The target is a histidine kinase from Roseobacteraceae, or possibly one domain of it. The site is a largely helical surface that mixes hydrophobic side chains with polar and charged ones.

Target sequence: MTISESPSSVGSKMIDWAYVNGLRAGIGQDSFNEIVQVFFDETEDTLKRLEDAHRPIDITEELHFLQGSALNMGFVGFSAECRKSHDMSTDNADDMRHTAGLLATYAKSKTLFLSALSETGLR

Starting nanobody: EVQLQASGGGLVQPGGSLRLSCAASGIIVSDSVMSWYRQAPGKQREVVATILSSRSTTYQDSVEGRFTISRDMAKNTVYLQMNSLKPEDTAVYFCNALRFQRPPGQYWGQGTQVTVSS

Every structure and binding outcome here comes from computation, with nothing measured. Residues are numbered sequentially along each chain, not by an antibody scheme.

The nanobody starts out relying mainly on two loops. CDR2 lies against target Ile27, Ser31 and Glu34, while CDR3 covers a patch that includes target Ile35, Phe39, Phe65 and Asn72.

## Trial 1: Positions 100, 102 and 105

Changing Phe100 to Thr, Arg102 to Ile and Gly105 to Ser in CDR3 makes the modelled interaction much weaker. Originally, Phe100 nestles against target Ile35, Phe39, Asn72 and Met73, Arg102 forms a salt bridge with target Glu62, and the Gly105 backbone hydrogen-bonds to Asn72. The variant has no reliable pose, and no single substitution can be blamed.

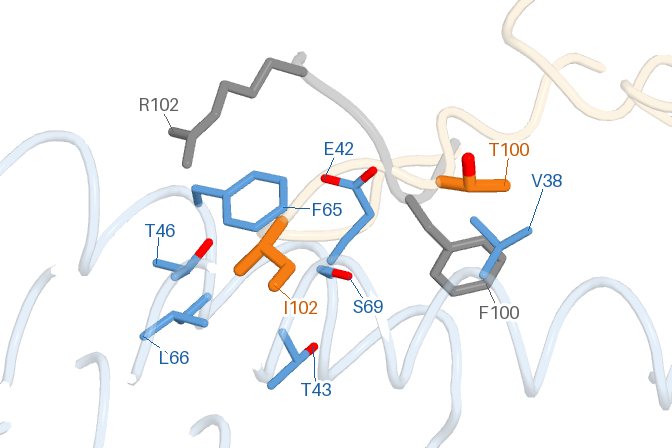
Phe100 to Thr and Arg102 to Ile overlaid on the earlier pose, with old side chains gray, new ones orange and target residues, including Val38 and Phe65, blue. Here and below, any dashes link polar atoms that lie close in one sampled model; some don't hold up in repeat predictions, and the text doesn't count them.

## Trial 2: Position 56

With Ser56 to Tyr in CDR2, the nanobody is predicted to bind more weakly. Serine only grazes target Glu34, while tyrosine rests against target Asp30. Binder Leu52 gains contact with target Ile35, but binder Ser54 loses its hydrogen bond to Glu34, which may outweigh the added packing.

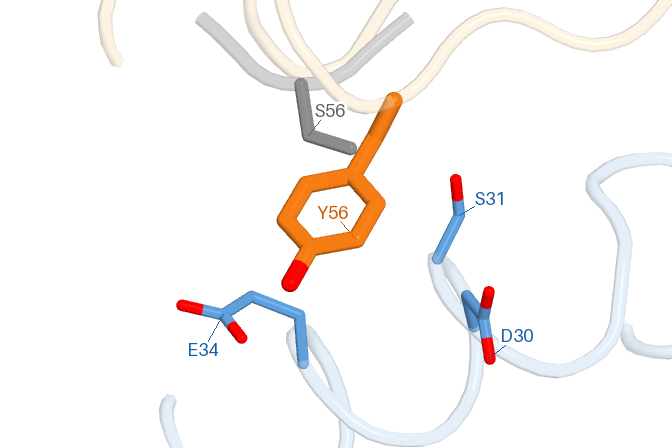
Ser56 to Tyr beside target Asp30, Ser31 and Glu34.

## Trial 3: Positions 52, 100 and 102

Leu52 to Phe, Phe100 to Leu and Arg102 to Pro together weaken the modelled interaction sharply. Leu52 normally lies against target Ser31 and Glu34, but this variant cannot be placed with confidence. Losing CDR3's aromatic ring and salt bridge is a plausible cause, though the effects are not separable.

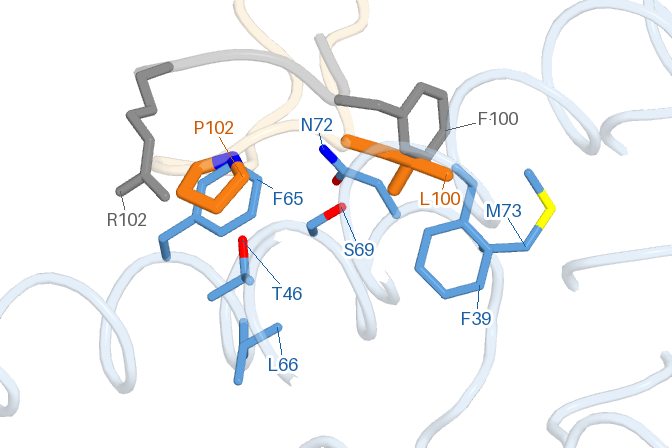
Phe100 to Leu and Arg102 to Pro overlaid on the earlier pose, near target Phe39, Phe65 and Met73.

## Trial 4: Position 98

Leu98 to Asn in CDR3 leaves predicted binding about the same and is not kept. Leucine's packing against target Leu23 and Asn72 gives way to a hydrogen bond with Asn72. That gain may be offset by two lost hydrogen bonds, from binder Thr58 to target Ile27 and from binder Gly105 to Asn72.

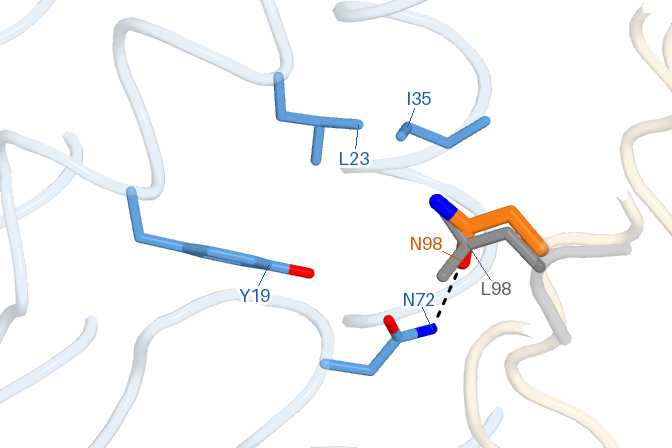
Leu98 to Asn among target Tyr19, Leu23, Ile35 and Asn72.

## Trial 5: Position 52

The modelled interaction gets far weaker with Leu52 to Lys. Where leucine sat against target Ser31 and Glu34, lysine yields no dependable pose. A positive charge might seem suited to Glu34, but the cost of partly burying it may be too high.

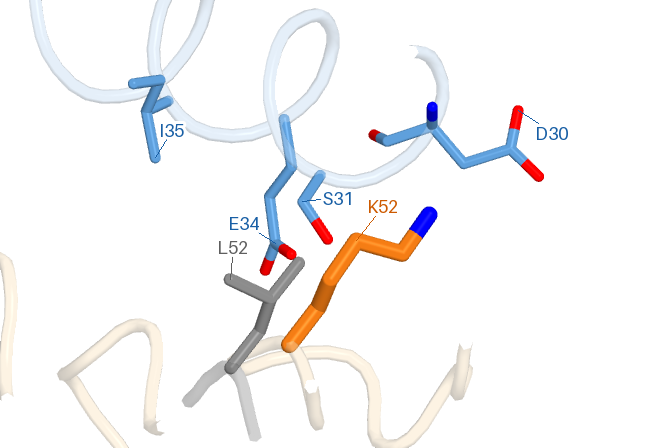
Leu52 to Lys near target Ser31, Glu34 and Ile35.

## Trial 6: Position 99

Changing Arg99 to Lys in CDR3 gives a design predicted to bind much more weakly. Arg99 hydrogen-bonds to target Asn72 through its backbone, which lysine could also do while keeping the charge. Yet no convincing pose emerges, and the contacts do not explain why.

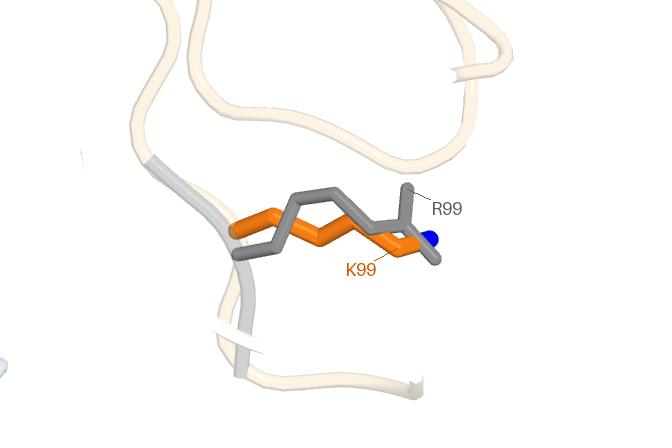
Arg99 to Lys, with no target residue close enough to draw.

## Trial 7: Position 102

Arg102 to Glu greatly weakens the modelled interaction. Arginine sits near the like charge of target Arg49, but it also pairs with target Glu62 and leans on Phe65. Reversing the charge leaves the pose uncertain, probably because attraction to Glu62 becomes repulsion.

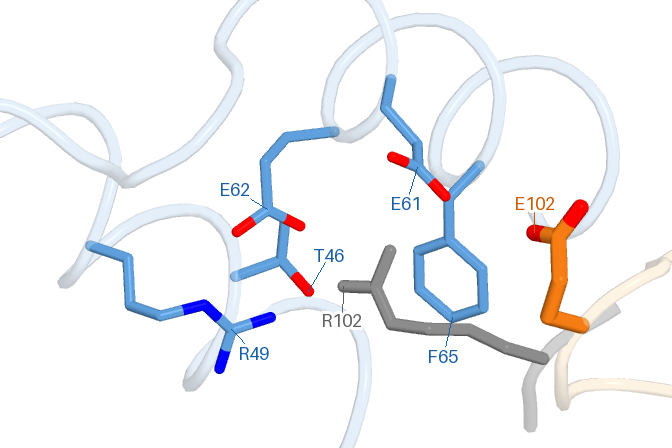
Arg102 to Glu near target Arg49, Glu62 and Phe65.

## Trial 8: Position 50

Predicted binding is essentially unchanged by Thr50 to Ser in CDR2, so threonine stays. Both residues merely brush target Ile27, suggesting that threonine's extra methyl group contributes little here.

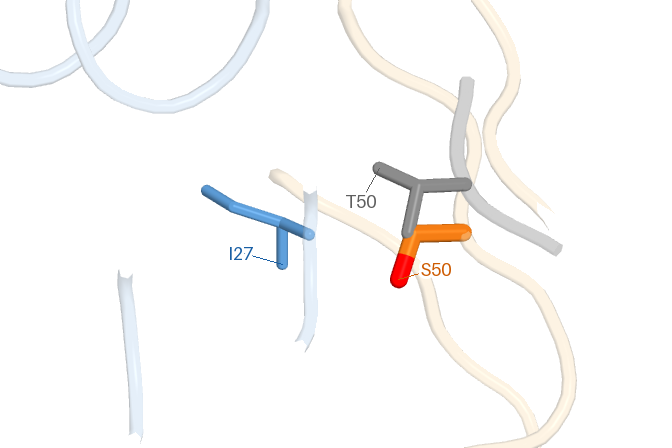
Thr50 to Ser beside target Ile27.

## Trial 9: Position 98

With Leu98 to Val, the modelled interaction gets weaker. Leucine reaches target Leu23 and Asn72, whereas the shorter valine hardly meets Asn72. It appears to give up packing without offering the hydrogen bond that asparagine can.

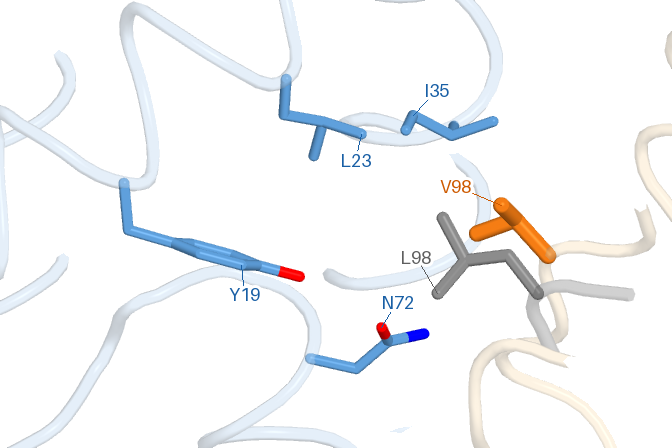
Leu98 to Val near target Leu23 and Asn72.

## Trial 10: Position 52

Leu52 to Phe gives a nanobody predicted to bind more tightly, and it replaces the start as the best design so far. The ring keeps the contacts with target Ser31 and Glu34 and adds Ile35. Binder Val47, Leu98 and Phe100 also gain packing on target Ile27, Ile35 and Val38, respectively. This broader hydrophobic contact seems to outweigh losing Thr58's hydrogen bond to target Ile27 and Leu98's contact with target Leu23.

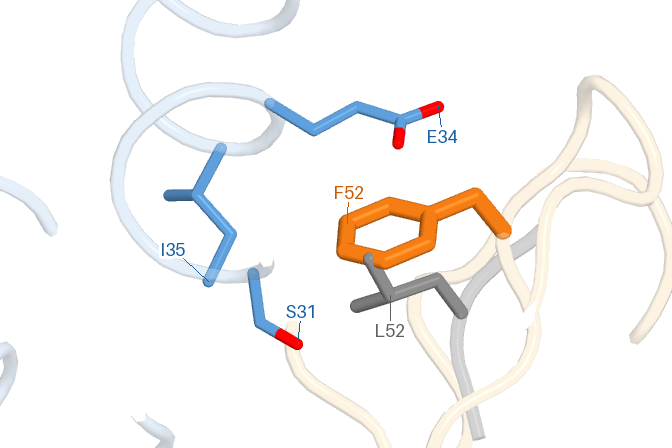
Leu52 to Phe beside target Ser31, Glu34 and Ile35.

## Trial 11: Positions 52, 98 and 99

Combining Phe52 to His, Leu98 to Ile and Arg99 to Lys makes the modelled interaction far weaker. Two side chains that touch target Ile35 change at once, and no trustworthy pose remains. Lys99 was damaging alone in trial 6 and may be enough to account for this.

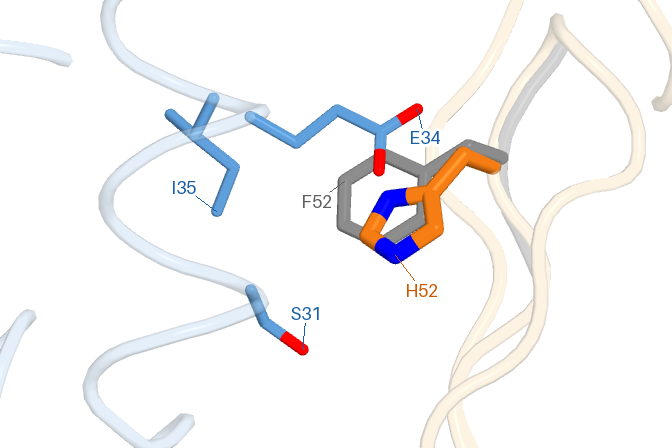
Phe52 to His overlaid on the earlier pose, near target Ser31, Glu34 and Ile35.

## Trial 12: Positions 50, 54 and 105

After Thr50 to Leu, Ser54 to Gly and Gly105 to Phe, the design is predicted to bind much more weakly. It adopts a different pose, with position 50, formerly a marginal contact, against target Ile35. Ser54's hydrogen bond to target Glu34 and Gly105's to target Asn72 disappear, and neither replacement makes a lasting contact. Those bonds may have helped orient the loops.

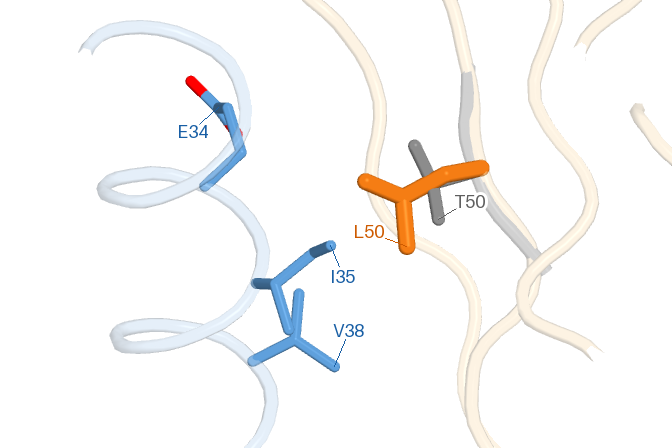
Thr50 to Leu near target Glu34, Ile35 and Val38, with the old binder overlaid on the new pose.

## Trial 13: Positions 52, 56 and 100

Phe52 to Ser, Ser56 to Tyr and Phe100 to Tyr together make the modelled interaction stronger, and all three carry forward. Ser52 gives up target Ile35 but hydrogen-bonds to Glu34, as binder Ser53 now does too. Tyr56 trades a hydrogen bond with Glu34 for packing against target Asp30. Tyr100 keeps phenylalanine's contacts and adds a hydrogen bond to the backbone of target Asn72.

Tyr56 was unfavorable alone, so Glu34's new partners may help accommodate it, but the credit belongs to the combination.

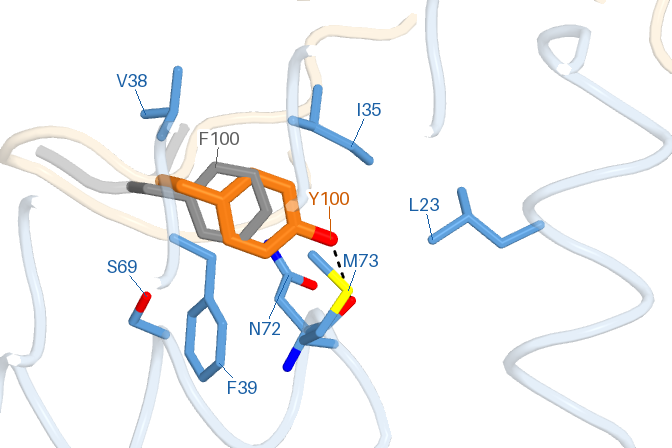
Phe100 to Tyr among target Ile35, Val38, Phe39, Asn72 and Met73.

## Trial 14: Position 102

The modelled interaction becomes much weaker with Arg102 to Phe. In the best design so far, arginine hydrogen-bonds to target Thr46 as well as engaging Glu62 and Phe65. A phenyl ring could supply packing but neither polar interaction, which may be why the variant finds no clear pose.

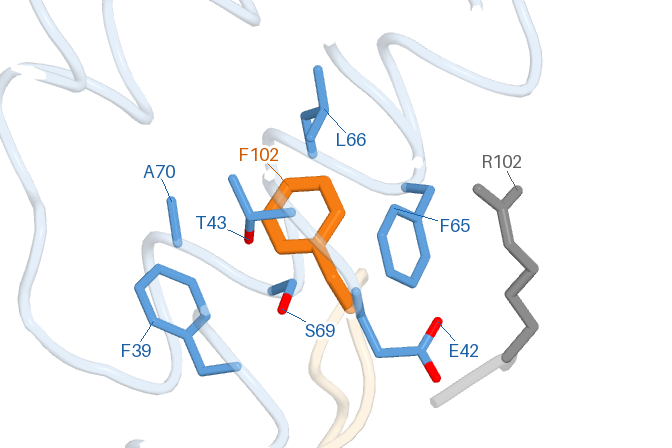
Arg102 to Phe overlaid on the earlier pose, near target Phe39, Glu42 and Phe65.

## Trial 15: Position 99

Arg99 to Lys, now in the updated design, again weakens predicted binding greatly. Here arginine has no persistent target contact, and lysine only skims target Asn72. Arginine might support the shape of CDR3, but the interface itself offers no explanation.

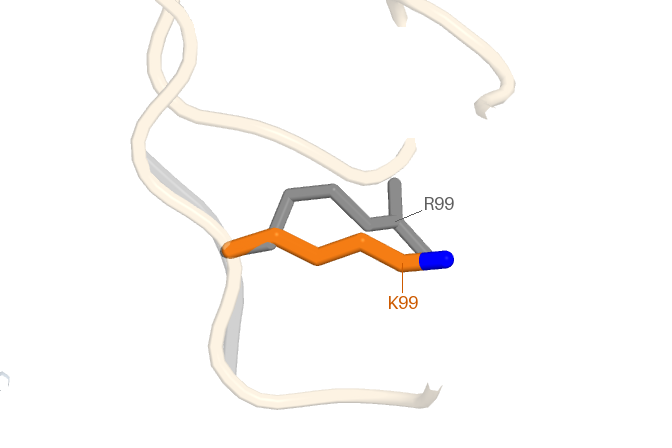
Arg99 to Lys, with no target residue within drawing range.

## Trial 16: Position 58

Thr58 to Ser in CDR2 makes little difference to the modelled interaction and is not adopted. Threonine hydrogen-bonds to the backbone of target Ile27 and sits against Ile27 and Gly28, while serine scarcely reaches either. These contacts apparently add little in this design.

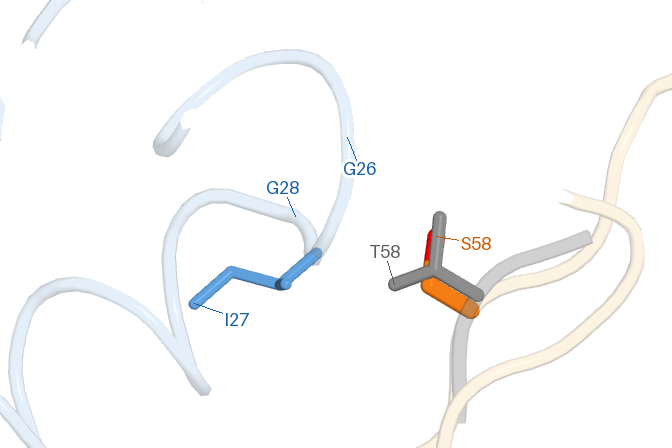
Thr58 to Ser beside target Gly26, Ile27 and Gly28.

## Trial 17: Position 98

With Leu98 to Asn, the nanobody is now predicted to bind more tightly and becomes the best design so far. By this stage leucine has only glancing contact with target Leu23 and Ile35. Asparagine hydrogen-bonds to target Asn72, and binder Tyr100 gains another bond to that residue. The same substitution was neutral in trial 4, perhaps because leucine then had more packing to lose.

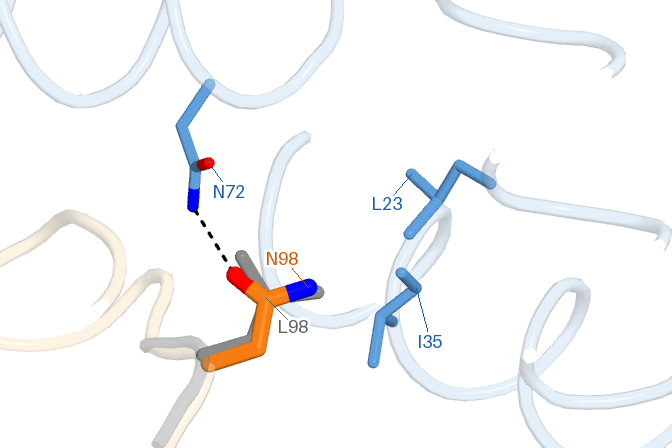
Leu98 to Asn near target Leu23, Ile35 and Asn72.

## Trial 18: Positions 53, 98 and 100

Changing Ser53 to Asn, Asn98 to Glu and Tyr100 to Gly leaves the modelled interaction far weaker. Beforehand, Ser53's backbone bonds to target Glu34, and the other two residues bond to target Asn72. Afterward, no pose is credible. Removing the tyrosine ring from its hydrophobic patch is a likely contributor, though it is not tested alone.

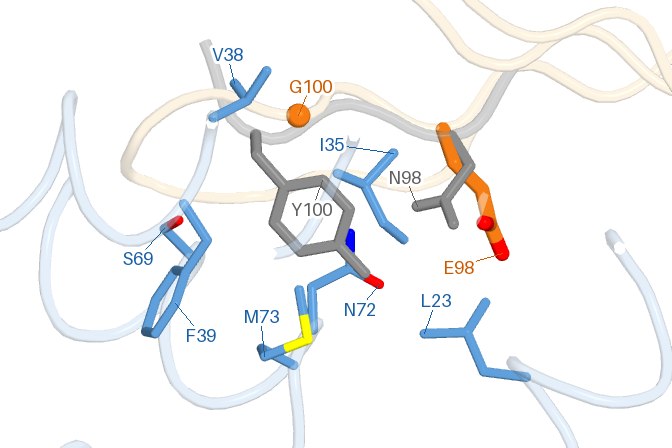
Tyr100 to Gly and Asn98 to Glu overlaid on the earlier pose, near target Ile35, Phe39 and Asn72.

## What the target wants

The best design overall comes from trial 17 and is predicted to bind far more tightly than the start. Its net changes are Leu52 to Ser, Ser56 to Tyr, Leu98 to Asn and Phe100 to Tyr.

Final nanobody: EVQLQASGGGLVQPGGSLRLSCAASGIIVSDSVMSWYRQAPGKQREVVATISSSRYTTYQDSVEGRFTISRDMAKNTVYLQMNSLKPEDTAVYFCNANRYQRPPGQYWGQGTQVTVSS

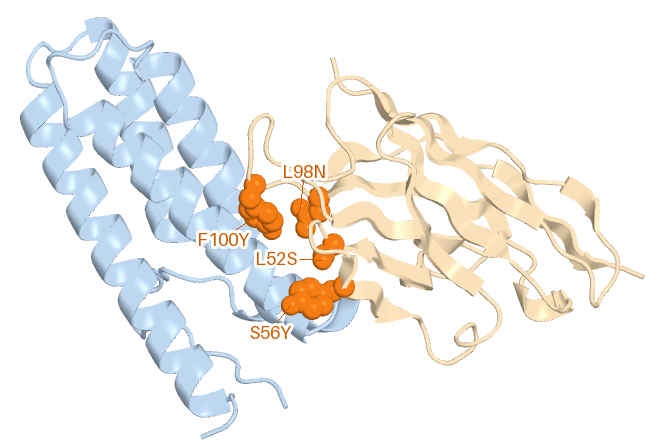
The final complex, with the target pale blue, the binder pale orange and side chains that differ from the start as orange spheres.

In CDR3, the predictions favor an aromatic ring at 100 against target Ile35, Phe39 and Met73, although this position only ever changes alongside others. Tyrosine there and asparagine at 98 both hydrogen-bond to target Asn72. Arginine suits position 102, where it combines a salt bridge to target Glu62, a hydrogen bond to Thr46 and packing on Phe65.

In CDR2, they favor small hydrogen-bonding residues at 52 to 54 around target Glu34, accompanied by Tyr56 against target Asp30. Phenylalanine at 52 offers a hydrophobic alternative in the starting background, and positions 50 and 58 tolerate serine.

The predictions argue against lysine at 52, valine at 98, glutamate or phenylalanine at 102, and Tyr56 added alone. They also disfavor swapping Arg99 for lysine, even though that arginine's side chain makes no evident contact with the target.